The target is antibiotic biosynthesis monooxygenase from Luteimonas.

Target sequence: MPTSHADARYGLTGTMRATPGNRDAVVALLLRDVAELKPAGCHLYVVGLDPEDADLIRVTEVWDSRQAHRDSLQLPSVRAAIAEAMPMLTGEFTRTEFSAVGGLGLPE

Starting nanobody, numbered sequentially along the chain: QVQLQESGGGLVQAGGSLRLSCAASGNLSSINYMGWYRQAPGKEREFVAGISGVITVIADSVKGRFTISRDNAKNTVYLQMNSLKPEDTAVYYCAALDYELWILYWGQGTQVTVSS

All structures and binding effects described here are computed, and none has been tested by experiment.

## Variant 1: positions 33 and 100

With the starting design as reference, predicted affinity increases after Y to W at position 33 and E to D at position 100. In CDR1, W33 packs against the target's helical A83 and M86, as tyrosine did. In CDR3, the shorter D100 keeps the salt bridge to target R70 and the backbone hydrogen bond to target R95, and adds a salt bridge to target R66. Better charge pairing may contribute, although neither substitution is tested alone. Both carry forward into the new reference.

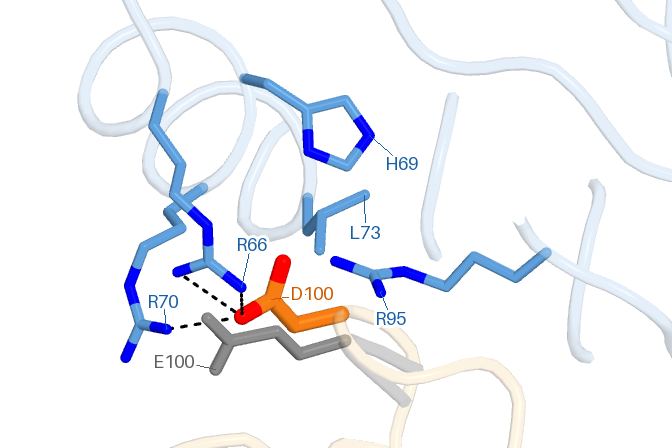
E to D at position 100 near target R66, R70 and R95, with the old side chain gray, the new one orange and target residues blue. In every panel, a dashed line is a polar contact in that particular model; the text counts only contacts that most of the models share.

## Variant 2: position 97

L to R at position 97 leaves the nanobody a much weaker binder in the prediction. In CDR3, L97 rests against F93 on a target strand. Arginine reaches both F93 and target M86, but probably pays heavily for placing a charge among nonpolar groups. The reference keeps leucine.

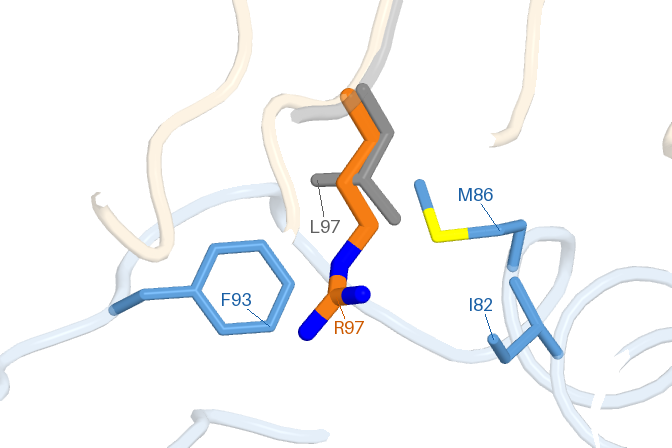
L to R at position 97, beside target I82, M86 and F93.

## Variant 3: position 97

After L to G at position 97, the binder is expected to show a large loss in affinity. Glycine has no side chain to cover target F93 and makes no lasting contact. Neighboring contacts shift too, with binder W33 leaving target A83 and binder Y99 leaving target I82. Leucine appears to support the surrounding packing, and it stays.

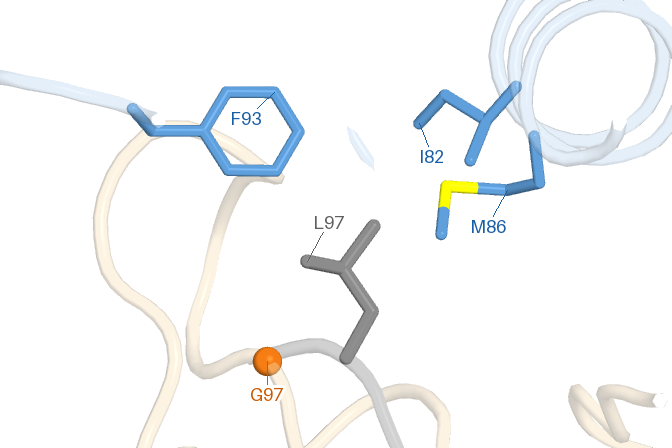
L to G at position 97, beside target I82, M86 and F93.

## Variant 4: position 30

The form with S to R at position 30 is predicted to grip the target less tightly. S30 in CDR1 only grazes target R70, whereas arginine presses against it, bringing like charges together. Binder S52 also loses its hydrogen bond to target R79. Repulsion is a plausible cause, and the substitution is dropped.

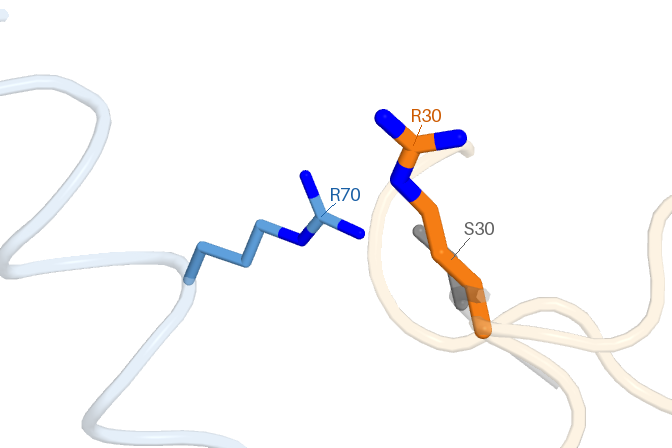
S to R at position 30, near target R70.

## Variant 5: position 29

The expectation is that S to G at position 29 leaves binding essentially unchanged. This CDR1 serine makes only glancing contact with target R70, and glycine makes no persistent contact, so little seems to be at stake. The reference retains serine.

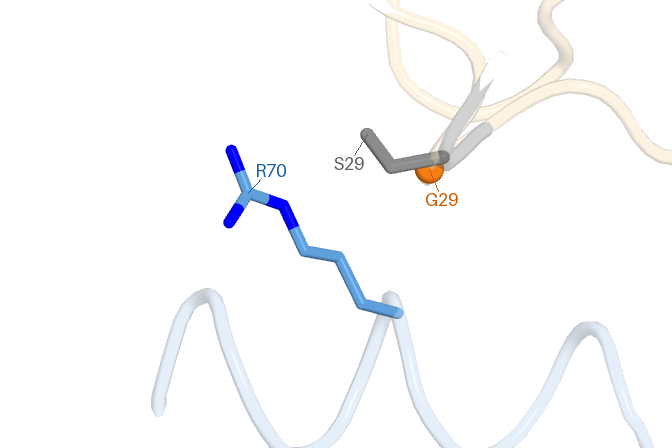
S to G at position 29, near target R70.

## Variant 6: positions 52 and 97

Predicted affinity decreases following S to H at position 52 and L to Y at position 97. In CDR2, histidine exchanges serine's hydrogen bond to target R79 for packing against R79, I82 and A83. Y97 touches target M86 as well as F93, while binder W33 and Y99 lose contact with target A83 and I82, respectively. The larger side chains may crowd their neighbors, but their effects cannot be separated. Neither is kept.

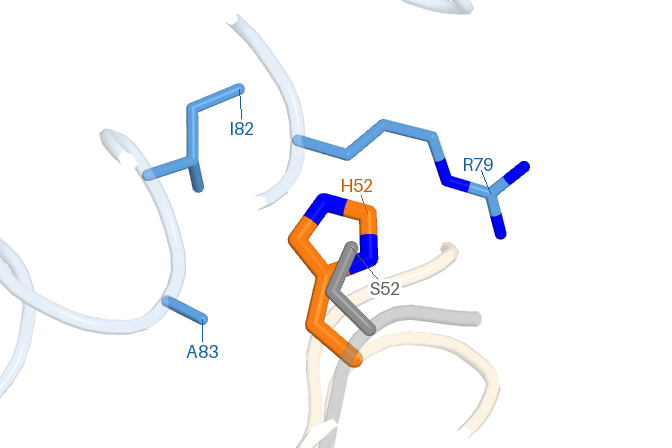
S to H at position 52, beside target R79, I82 and A83.

## Variant 7: positions 30 and 52

Together, S to K at position 30 and S to A at position 52 yield a weaker predicted binder. Like arginine before it, K30 sets a positive charge against target R70. A52 lacks the hydroxyl that bonded to target R79 and only brushes R79 and A83. Either change could be costly, and both serines remain.

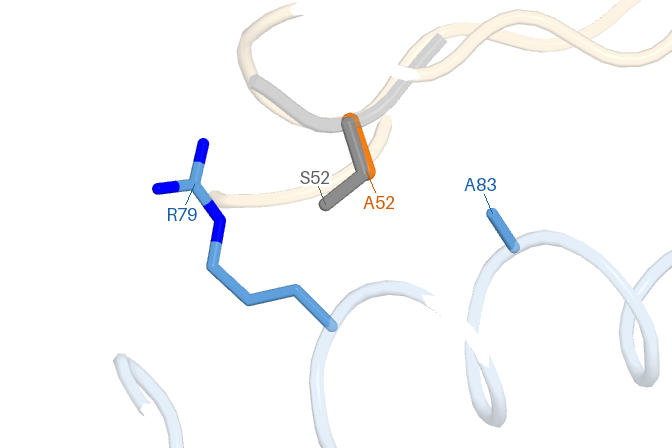
S to A at position 52, beside target R79 and A83.

## Variant 8: positions 30 and 100

After S to I at position 30 and D to I at position 100, the model shows a loss in affinity. I30, like serine, scarcely meets target R70. I100 keeps the backbone hydrogen bond to target R95 and packs against target R70 and L73, but cannot form salt bridges with R66 and R70. The missing charge is the likelier explanation, though it is not isolated. The reference stands.

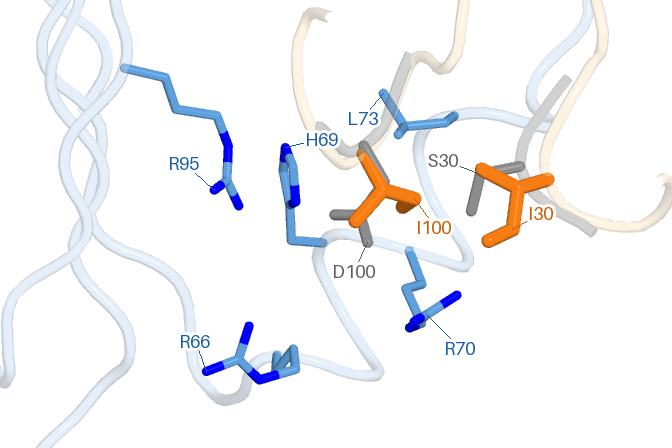
D to I at position 100 and S to I at position 30, with target R66, R70, L73 and R95.

## Variant 9: positions 52 and 101

The form carrying S to L at position 52 and L to D at position 101 is expected to hold the target less tightly. L52 packs against target R79 and I82 in place of the hydrogen bond, and binder W33 loses target A83. In CDR3, L101 lies at the fringe of target R66 and R95. Aspartate there only skims R95 and forms no salt bridge, so a nearby opposite charge does not guarantee pairing. Both substitutions are discarded.

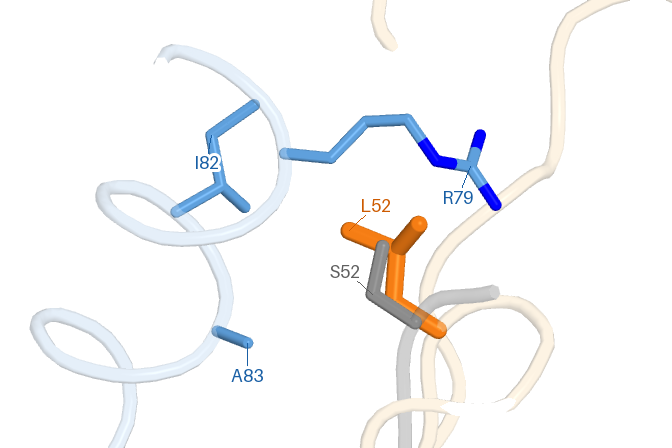
S to L at position 52, beside target R79, I82 and A83.

## Variant 10: position 52

S to N at position 52 is predicted to leave binding about the same. Asparagine hydrogen bonds to the backbone of target R79, preserving a polar link to that residue. Nearby, binder V54 gains contact with target R79 and A80, and binder I55 replaces V57 against target E84. A small polar side chain seems adequate here, and serine is retained.

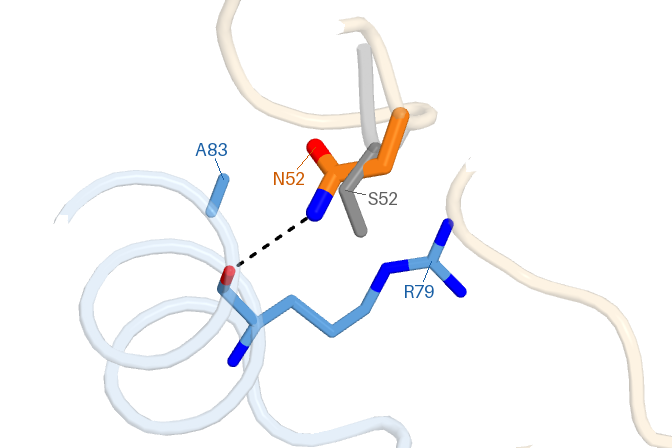
S to N at position 52, beside target R79 and A83.

## Variant 11: position 104

Computed affinity decreases sharply following L to K at position 104. This CDR3 leucine packs against target M86. Lysine gives up that contact and brings its charge close to target R95, while binder L97 loses target F93 and binder Y99 loses target I82. Repulsion and disrupted nonpolar packing probably both contribute, and L104 stays.

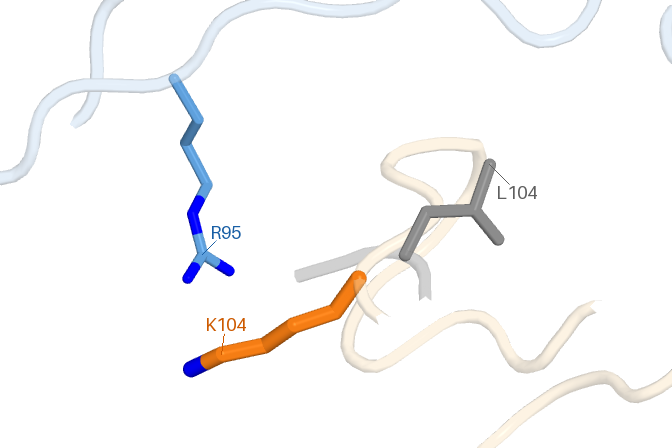
L to K at position 104 near target R95, with the old binder laid onto the new pose.

## Variant 12: position 97

L to I at position 97 makes the nanobody a weaker binder in the model. Isoleucine keeps target F93 and adds M86, but binder L104 loses M86 and binder S52 loses its hydrogen bond to target R79. Since the isomers differ in where they branch, the site appears to depend on shape as well as hydrophobicity. Leucine remains.

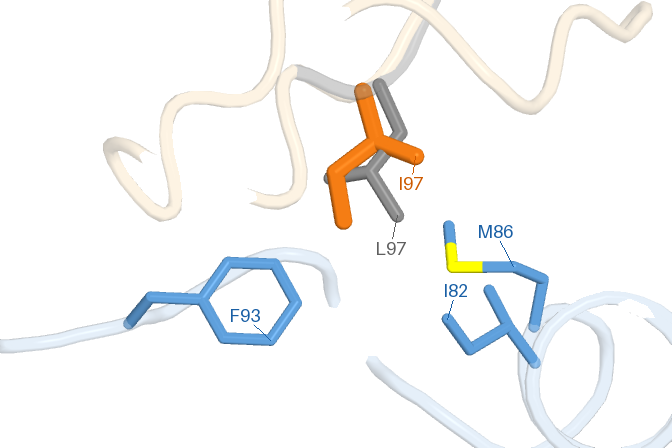
L to I at position 97, beside target I82, M86 and F93.

## Variant 13: positions 33 and 99

After W to M at position 33 and Y to I at position 99, a large loss in affinity is predicted. M33 still meets target A83 and M86, and I99 in CDR3 still meets target L73 and I82. Elsewhere, binder V57 loses target E84. These contacts do not explain so large a drop, and neither substitution is adopted.

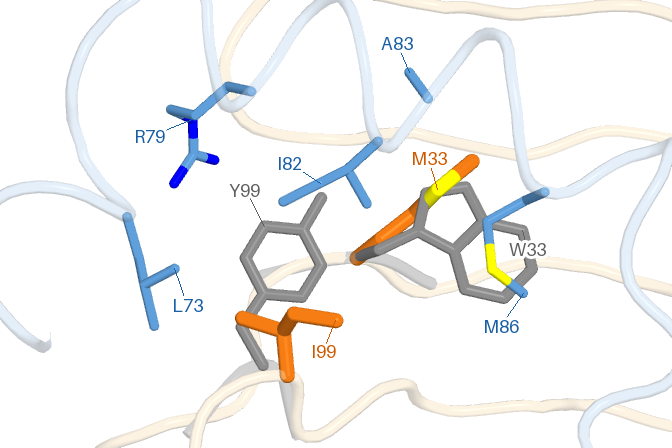
W to M at position 33 and Y to I at position 99, with target L73, I82, A83 and M86.

## Variant 14: position 55

The form with I to V at position 55 grips the target about as tightly, by prediction. Isoleucine in CDR2 contacts target A80, and valine contacts A80 and A83. The binder's own framework R70 also approaches the like-charged target R79. Either aliphatic side chain seems to suit this stretch of helix, and the reference keeps I55.

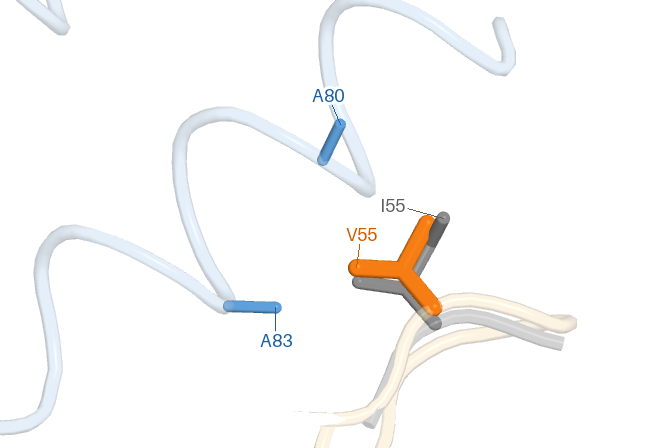
I to V at position 55, beside target A80 and A83.

## Variant 15: position 99

Y to M at position 99 is expected to strengthen binding. Methionine packs against the same target residues as tyrosine, L73 and I82, and binder S52 gains packing against target R79. A flexible, unbranched side chain may fit these aliphatic partners better than a rigid ring, though the contacts alone do not establish this. M99 joins the reference.

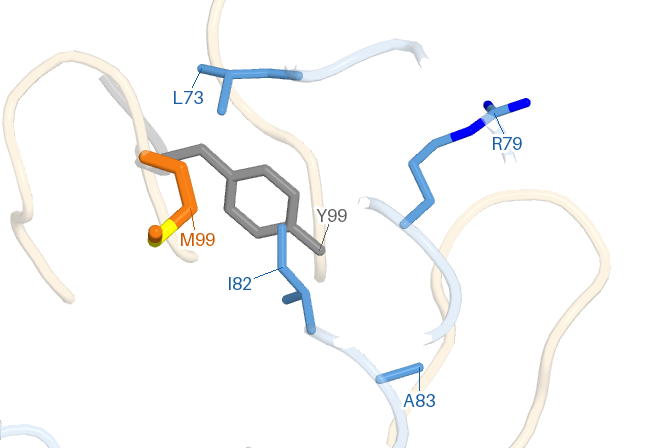
Y to M at position 99, among target L73, R79, I82 and A83.

## Variant 16: positions 97 and 102

Predicted affinity falls steeply following L to R at position 97 and W to Y at position 102. R97 only grazes target I82 and M86, whereas leucine in this reference packs against M86 and F93. W102 in CDR3 spreads across the target strand residues L12, G14, M16, F93 and R95, of which the smaller tyrosine keeps only L12 and R95. Because R97 was already very costly alone, the share due to Y102 is unknown. Neither is carried forward.

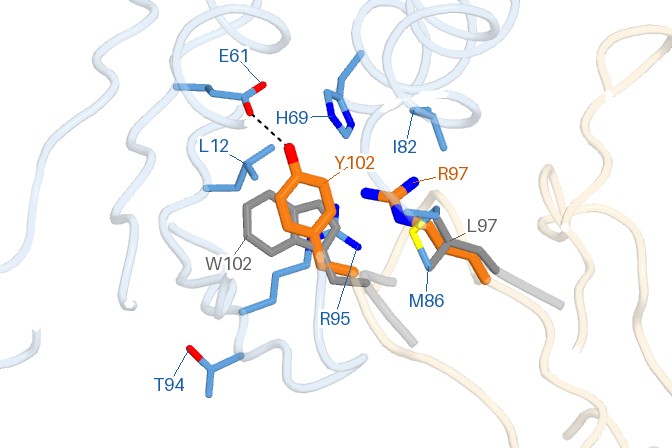
W to Y at position 102 and L to R at position 97, with target L12, I82, M86 and R95.

## Variant 17: position 32

N to V at position 32 leaves the nanobody a stronger predicted binder. Asparagine in CDR1 contacts target L73, and valine extends this packing to target R79 and I82, although binder M99 gives up I82. A compact nonpolar group probably suits these surroundings better than an amide. V32 enters the reference.

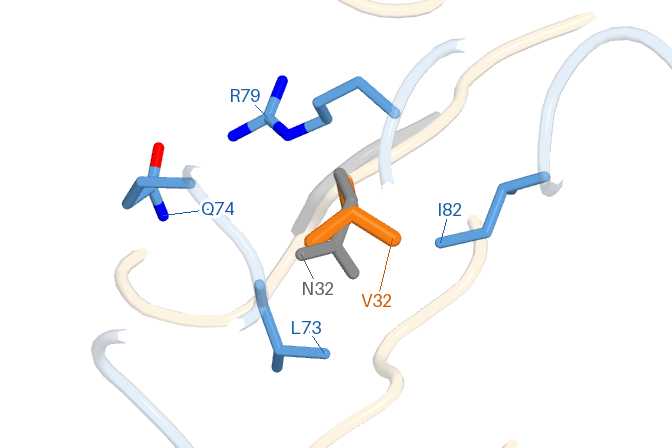
N to V at position 32, among target L73, R79 and I82.

## Variant 18: positions 30 and 33

After S to R at position 30 and W to F at position 33, the binder is expected to lose affinity. R30 again crowds the positive charge of target R70. F33 keeps target A83 and M86 but not I82, which tryptophan now reaches, and binder V32 loses target L73. R30 was unfavorable alone, so the cost of F33 is uncertain. The reference is unchanged.

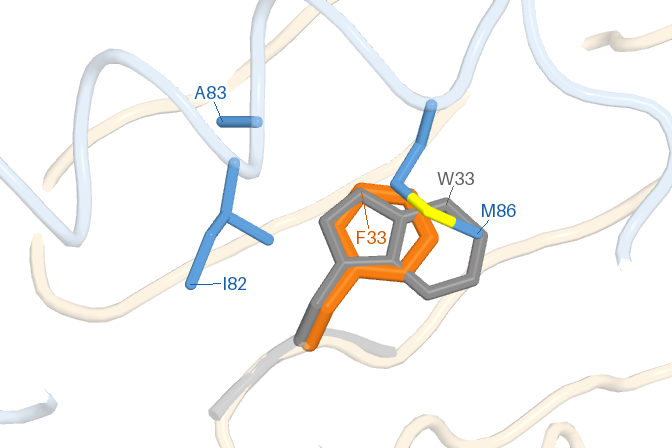
W to F at position 33, beside target I82, A83 and M86.

## The resulting design

The best design is variant 17, with V32, W33, M99 and D100 as its changes from the start. It is predicted to bind far better than the starting nanobody, and its interface is modeled with confidence.

Final sequence: QVQLQESGGGLVQAGGSLRLSCAASGNLSSIVWMGWYRQAPGKEREFVAGISGVITVIADSVKGRFTISRDNAKNTVYLQMNSLKPEDTAVYYCAALDMDLWILYWGQGTQVTVSS

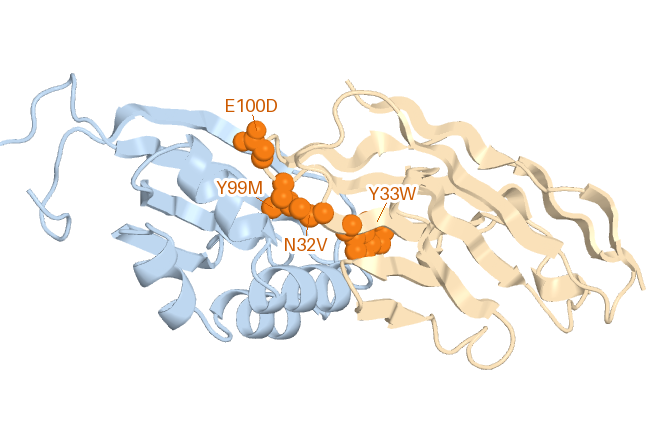
The final complex, with the target pale blue, the binder pale orange and side chains that differ from the start as orange spheres.

## What the predictions favor

The predictions favor close nonpolar packing over the target's L73, I82, A83, M86 and F93. On the binder, this means compact valine at 32, flexible methionine at 99, and leucine at 97 and 104. Position 97 appears especially selective, since even isoleucine lowers predicted affinity. The best design also has tryptophan at 33 against the helix and at 102 across the strands, although neither is tested in isolation.

Among the binder's polar positions, the models favor aspartate at 100, paired with target R66 and R70, and accept serine or asparagine at 52, beside target R79. Position 29 tolerates glycine, and position 55 tolerates valine. The changes to avoid are positive charge at 30 or 104, near the target's arginines, and charge or loss of the side chain at 97.